The target was a DUF2087 domain-containing protein from Bacillota, and the sequence used may represent a single domain of it. The site occupied by the binder, a helical miniprotein of 83 residues, was formed mainly by target helices and the loops beside them.

Target sequence: MEQKLNIKRFLDDSGRITQLPQKQKVRYALLEYLAEKFEIDCSYTERDVNDICNKWHTFEDYFLLRRELVDNGLLCRERDDSIYWKVPINTKERKVNDEY

Starting binder sequence: MKEYKEFIRIAQQFYNGNLPASDLLDYLEGFYGEYRKEILEDVRQMVKNIIKVARQYKAAPSSNLMWHIQIRAKYLVEYLEEQ

Co-folded model of the target and the binder:
Amino acid sequence: MEQKLNIKRFLDDSGRITQLPQKQKVRYALLEYLAEKFEIDCSYTERDVNDICNKWHTFEDYFLLRRELVDNGLLCRERDDSIYWKVPINTKERKVNDEY
Amino acid sequence: MKEYKEFIRIAQQFYNGNLPASDLLDYLEGFYGEYRKEILEDVRQMVKNIIKVARQYKAAPSSNLMWHIQIRAKYLVEYLEEQ
Repeated sequence: MEQKLNIKRFLDDSGRITQLPQKQKVRYALLEYLAEKFEIDCSYTERDVNDICNKWHTFEDYFLLRRELVDNGLLCRERDDSIYWKVPINTKERKVNDEY
Repeated sequence: MKEYKEFIRIAQQFYNGNLPASDLLDYLEGFYGEYRKEILEDVRQMVKNIIKVARQYKAAPSSNLMWHIQIRAKYLVEYLEEQ
């Protein structure tokens, strides 16, 4: 990595994403930041993913962020199970509860 | 559902450059008003967000706002095709 991408202008003071940039390299860096909010070795339901996305952005568009995370390879999804995970953890299904 | 097929056709015309954003906005406002109780939560959320961005574009056109409409329309079409 030759250059640190500056994503700060797309975050508010609380670290929430305020918009997605059009430029792919900056957008990917911002999505990597969002992916850091997910834990290695955890499985997530679709609702869990939506809730994490909602916590870390300001424009009420969890669908967009979830699709971007999957399409850019930052989360993986089992098509039949609607279960998401961060690579490399999916050896069995796990559920996350509200007290997590 | 046949309403998703029509949505897919209209959205594809839009992001292929064959439909103005204003026509997409008019269509989506009608679609949302008619079917919001019958459509999936993810679809409802994204349609609302496309309407929001398309209204911003109508008020102040820019290539950045056009991109924000296009990327959302693309993902929604892909999602509906998976259903």

At this site, the target's Tyr62, Phe63 and Leu64 formed a largely nonpolar patch amid charged residues, including Asp61, Arg66, Arg67, Glu68 and Asp71. A target loop contributed Leu20, Pro21 and Gln22. The binder met this surface with helices 3 and 4. All structures and binding effects described here were predicted by computation, and none was measured. Each variant was made from the best design so far and compared with it.

The first variant carried Y75Q in binder helix 4, where Tyr75 lay against the target's Leu64, Arg67, Glu68 and Asp71 and hydrogen-bonded to both acidic residues. The mutation was predicted to be strongly deleterious. Glutamine formed hydrogen bonds to Arg67, Glu68 and Asp71 but kept close packing only with Arg67, suggesting that polar contacts could not make up for the broad surface of the ring.

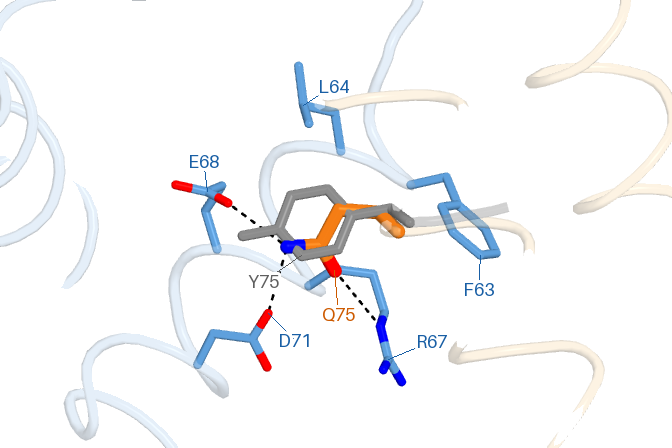
Y75Q is shown with the old side chain in gray, the new one in orange, and target Phe63, Leu64, Arg67, Glu68 and Asp71 in blue. Only one of the repeated predictions is pictured each time, with dashes for its possible hydrogen bonds; the text goes by what most predictions agree on, which may be fewer bonds.

One turn earlier in helix 4, I71K replaced an isoleucine that rested against target Leu64. Predicted affinity was lower. The lysine formed a salt bridge with target Glu68 but came near the positive charge of target Arg27. Binder Asn49 also lost its hydrogen bond to target Asp61, and binder Trp67 its contact with target Pro21. The new ion pair apparently did not repay these losses and the missing hydrophobic contact.

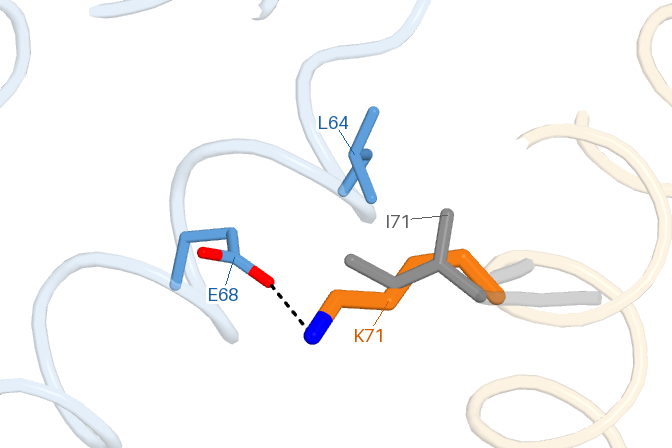
I71K is shown with target Leu64 and Glu68.

I10K put a charge in binder helix 1, at an isoleucine with no persistent target contact. This change was predicted to be neutral and was not retained. The lysine did not engage the target either, consistent with a position outside the interface.

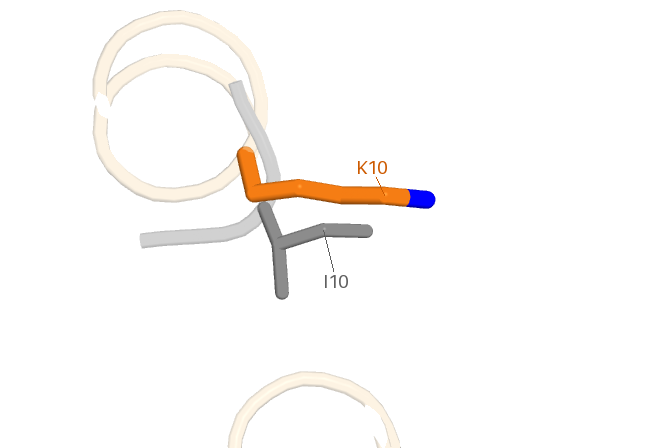
I10K is shown, with no target residue near enough to draw.

Y75R exchanged the binder tyrosine spanning target Leu64, Arg67, Glu68 and Asp71 for arginine. It was predicted to be severely damaging. The variant could not be placed reliably on the target, so no new contacts could be assigned. Although a positive charge might seem suited to the nearby acids, a flexible arginine probably could not reproduce the fit of the tyrosine.

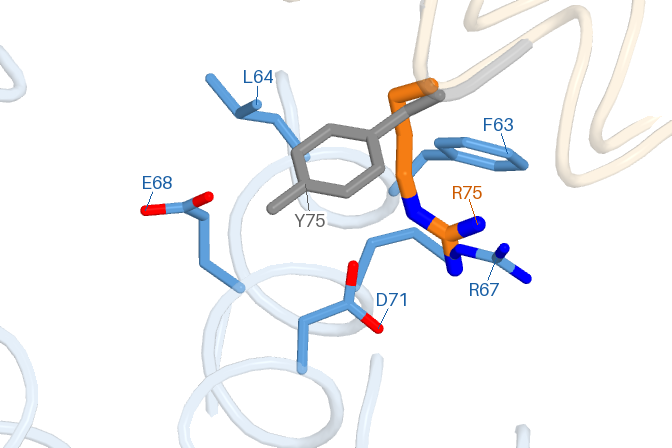
Y75R is laid onto the earlier design's pose, with target Phe63, Leu64, Arg67, Glu68 and Asp71.

In binder helix 3, Q45V replaced a glutamine that touched target Tyr62 and hydrogen-bonded to the backbone of target Glu60. Predicted affinity was higher, and this variant became the best design so far. Valine kept the Tyr62 contact, while the bond to Glu60 was lost, as was that between binder Asn49 and target Asp61. A compact nonpolar group may suit the aromatic ring better, being less costly to immobilize and remove from water.

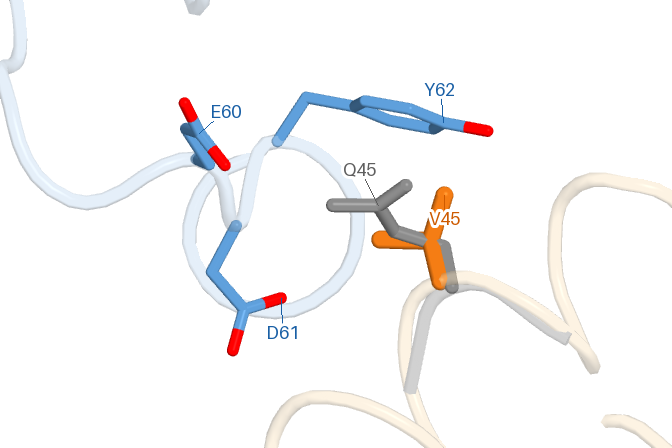
Q45V is shown with target Glu60, Asp61 and Tyr62.

With Val45 in place, D42W was tested in the same helix. Binder Asp42 formed a salt bridge with target Arg66, hydrogen-bonded to Tyr62 and touched Phe63, while lying near the like charge of target Glu46. The mutation was predicted to be highly deleterious. No dependable binding arrangement emerged, and the cause could have been the lost charge, the bulk of the indole, or both.

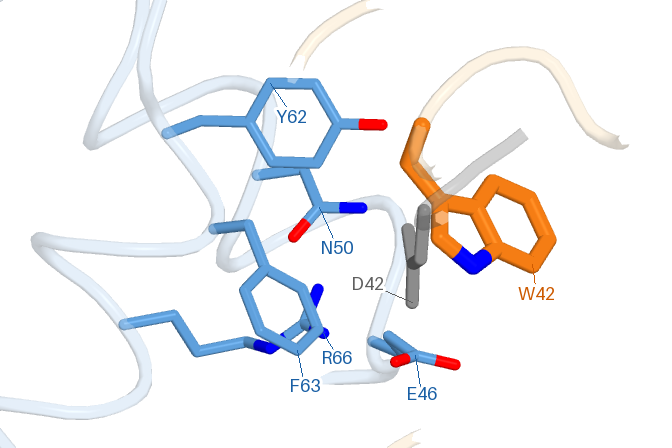
D42W is shown with target Glu46, Asn50, Tyr62, Phe63 and Arg66.

Y75E substituted an acid for the binder tyrosine that covered target Leu64 and bonded to Glu68 and Asp71. Predicted affinity was far lower. The glutamate lay against target Arg67 and formed a salt bridge with it, but also brought its negative charge close to Glu68 and Asp71. Repulsion and loss of the ring probably outweighed the ion pair, although contacts shifted elsewhere too.

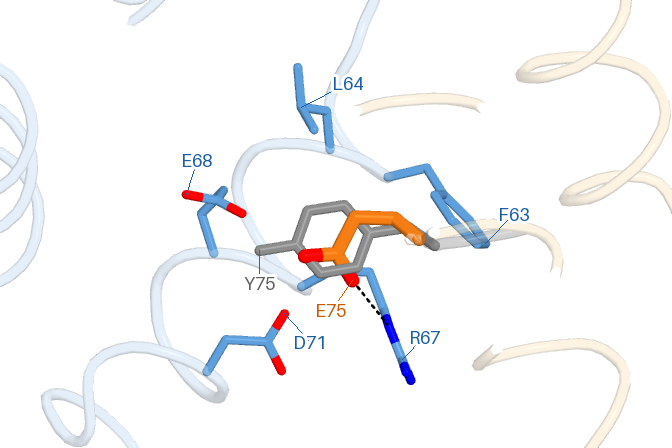
Y75E is shown with target Phe63, Leu64, Arg67, Glu68 and Asp71.

Y75F removed only the hydroxyl of binder Tyr75, the group that hydrogen-bonded to target Glu68 and Asp71. The predicted effect was strongly deleterious. Phenylalanine still rested against target Leu64, Arg67 and Glu68, but the hydrogen bonds and the Asp71 contact were gone. Together with Y75Q, this suggested that the position needed both an aromatic ring and a hydrogen-bonding tip.

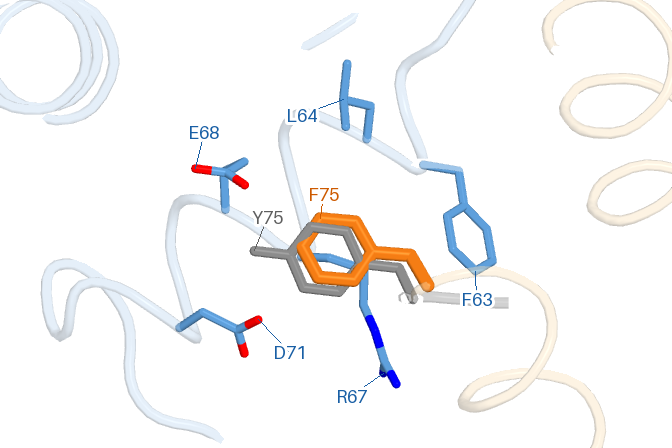
Y75F is shown with target Phe63, Leu64, Arg67, Glu68 and Asp71.

F7L changed a phenylalanine in binder helix 1 that made no lasting contact with the target. It was predicted to be beneficial and was carried forward alongside Q45V. Leucine also stayed clear of the target, and binder Met46 ceased to touch target Asp61. These contacts did not explain the gain, which might reflect altered packing within the binder.

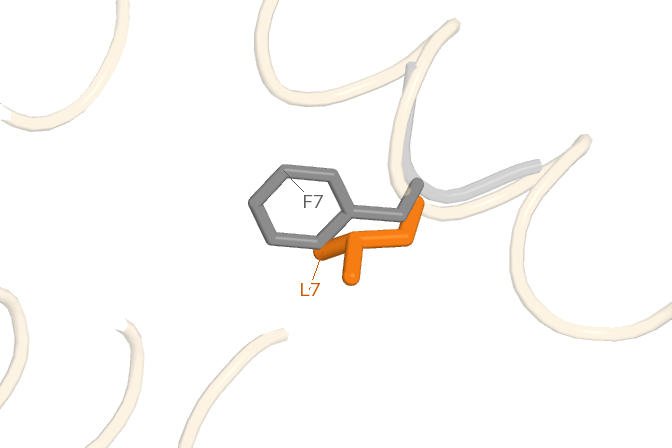
F7L is shown, with no target residue close enough to appear.

In helix 4, W67Q replaced a tryptophan nestled against the target's Pro21, Gln22 and Arg27. This variant had much lower predicted affinity. Glutamine only grazed Gln22, while binder His68 lost its hold on target Leu20 and binder Ile71 parted from target Leu64. New contacts, including a salt bridge from binder Lys48 to target Glu60, did not compensate. The large indole probably helped seat this part of the helix against the target loop.

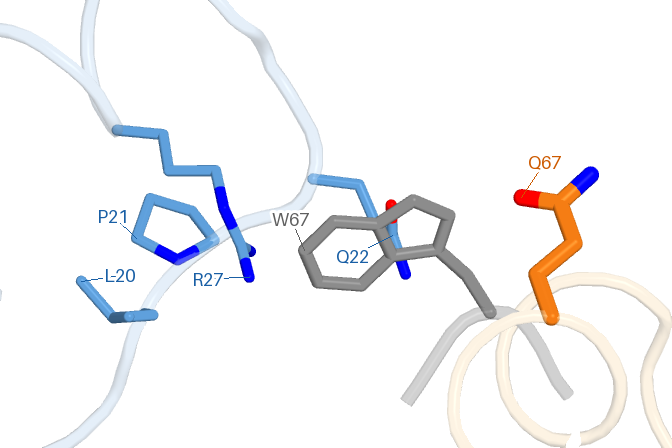
W67Q is shown with target Leu20, Pro21, Gln22 and Arg27.

D42E lengthened the binder acid that engaged target Arg66, Tyr62 and Phe63. The mutation was predicted to be tolerated, with no clear gain, and aspartate was kept. Glutamate preserved the Arg66 salt bridge and the Phe63 contact and remained near target Glu46, but lost the hydrogen bond to Tyr62. Set beside D42W, this suggested that a modestly sized acid mattered more than that particular bond.

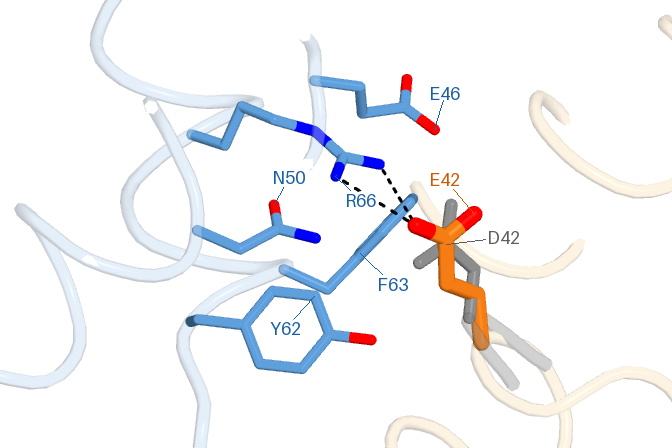
D42E is shown with target Glu46, Asn50, Tyr62, Phe63 and Arg66.

At the adjacent binder position, E41I removed a glutamate that formed a salt bridge with target Arg47. Predicted affinity was essentially unchanged, and the mutation was not adopted. Isoleucine made only glancing contact with target Tyr62, while binder Lys48 gained a salt bridge to target Glu60. The original ion pair may have contributed little, or the new one may have offset its loss.

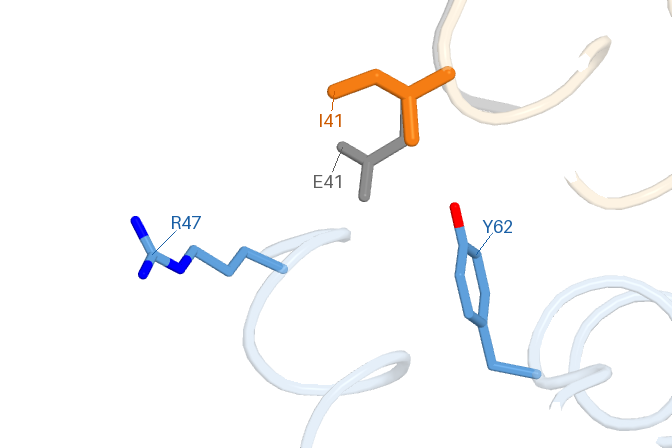
E41I is shown with target Arg47 and Tyr62.

E41R reversed the charge of the same binder glutamate, the partner of target Arg47. This too was predicted to be neutral and was set aside. Arginine merely brushed target Tyr62, and no replacement salt bridge appeared, which favored the view that the pairing with Arg47 was dispensable.

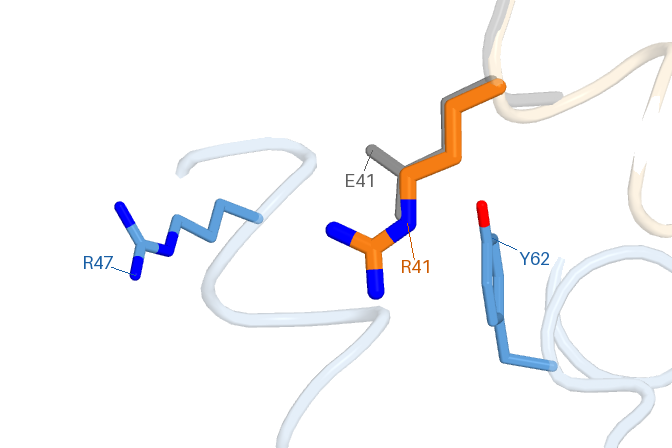
E41R is shown with target Arg47 and Tyr62.

H68Y enlarged a helix 4 histidine that leaned on target Leu20 and hydrogen-bonded to its backbone. The change was predicted to be deleterious. Tyrosine kept both interactions, but binder Asn64 lost its hydrogen bond to target Gln22. The longer side chain may have disturbed the fit against the loop, although the largely preserved contacts left the cause uncertain.

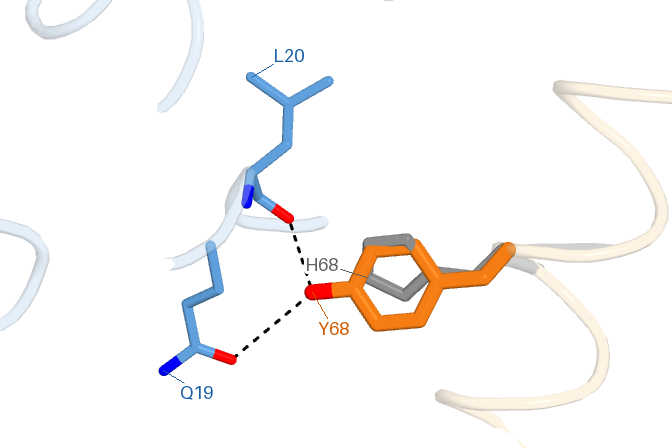
H68Y is shown with target Gln19 and Leu20.

A turn further along, R72Y replaced an arginine that formed a salt bridge with target Asp61 and lay alongside target Leu64. It was predicted to be very damaging. Tyrosine touched both residues and hydrogen-bonded to Asp61, but offered no complementary charge. Binder Asn64 and His68 also lost their contacts with target Gln22 and Leu20, respectively. The salt bridge may therefore have helped position helix 4 as well as providing local attraction.

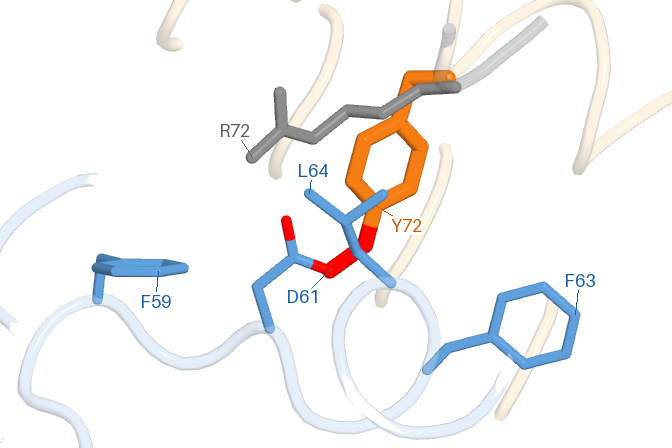
R72Y is shown with target Phe59, Asp61, Phe63 and Leu64.

M46S shortened a helix 3 methionine that contacted target Phe63. The mutation was predicted to be advantageous, and it joined Q45V and F7L in the best design so far. Serine still touched Phe63 and gained no new partner, so the contacts offered no direct explanation. A small side chain might let the helix settle more easily against the ring.

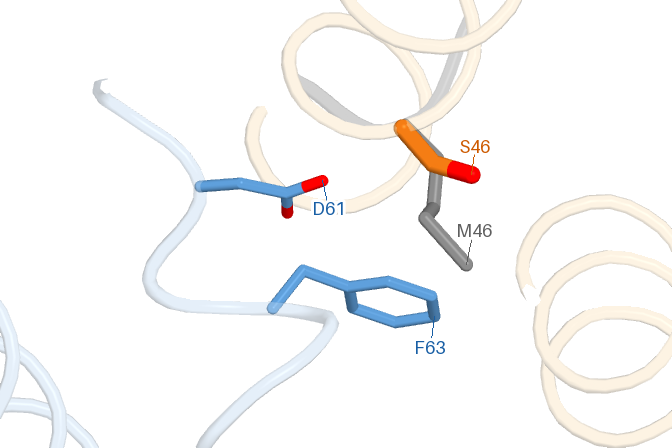
M46S is shown with target Asp61 and Phe63.

K74E reversed the charge of a helix 4 lysine that only just reached target Asp71. Predicted affinity stayed about the same, and lysine was retained. Glutamate had no sustained target contact, suggesting that charge at this peripheral position mattered little.

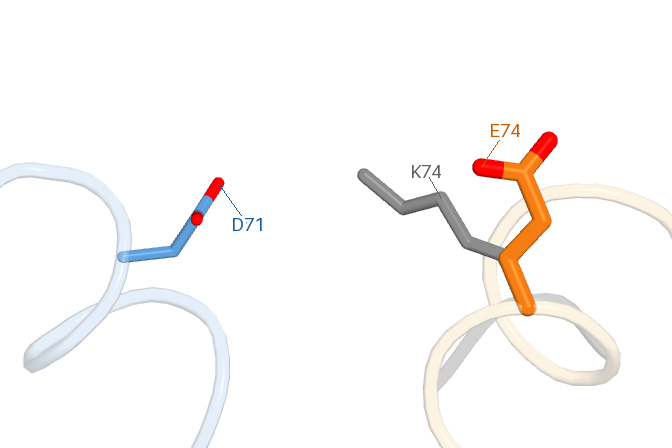
K74E is shown with target Asp71.

In helix 3, K52V replaced a lysine that hydrogen-bonded to the backbone of target Phe59. The predicted effect was neutral, leaving the best design so far unchanged. Valine made no regular contact with the target. The lost bond was probably worth little, as is common when a flexible side chain competes with water for its partner.

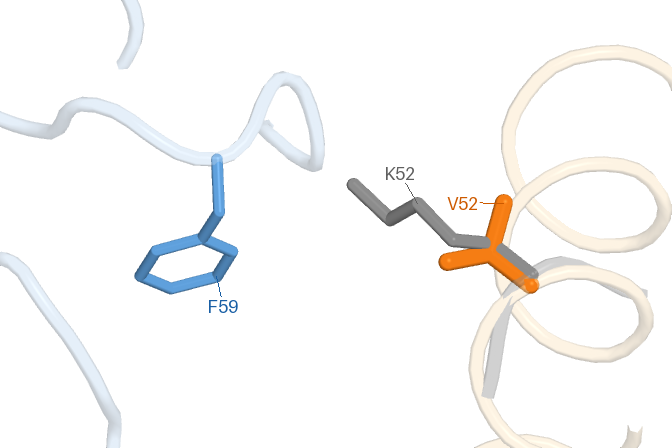
K52V is shown with target Phe59.

The best design overall was F7L/Q45V/M46S. Its complex was modelled with confidence, and its predicted affinity was far higher than that of the starting binder.

Final binder sequence: MKEYKELIRIAQQFYNGNLPASDLLDYLEGFYGEYRKEILEDVRVSVKNIIKVARQYKAAPSSNLMWHIQIRAKYLVEYLEEQ

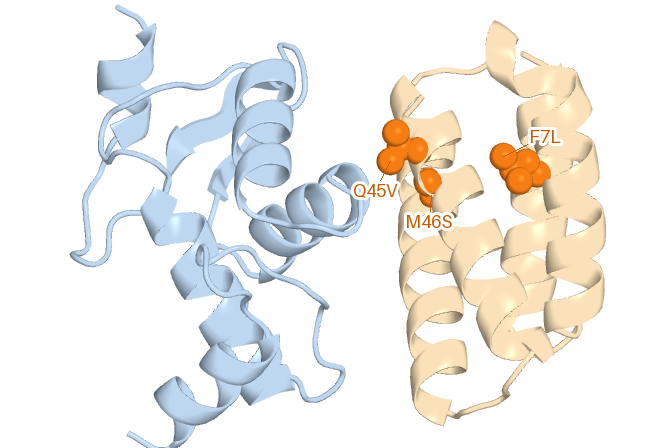
The whole final complex is shown with the target in pale blue, the binder in pale orange, and the F7L/Q45V/M46S side chains as orange spheres.

For this target, the predictions favored a binder whose helix 4 combined broad packing with well-placed polar groups. Binder Tyr75 supplied a ring against target Leu64 and Arg67 and a hydroxyl for Glu68 and Asp71, and glutamine, arginine, glutamate and phenylalanine were all predicted to be strongly damaging there. The predictions also favored a large aromatic at binder position 67 against target Pro21, Gln22 and Arg27, and arginine at 72 opposite target Asp61. Nonpolar isoleucine was preferred to lysine at binder position 71, and histidine to tyrosine at 68.

On helix 3, the predicted preference was for either acidic residue at position 42, facing target Arg66, and for compact side chains at 45 and 46, with valine against target Tyr62 and serine against Phe63. Away from the interface, leucine was favored over phenylalanine at binder position 7, while the mutations tried at 10, 41, 52 and 74 made little difference. The changes to avoid, according to the predictions, were trimming binder Trp67 or Tyr75, introducing charge at 71 or 75, and exchanging the salt-bridging residues at 42 or 72 for aromatics.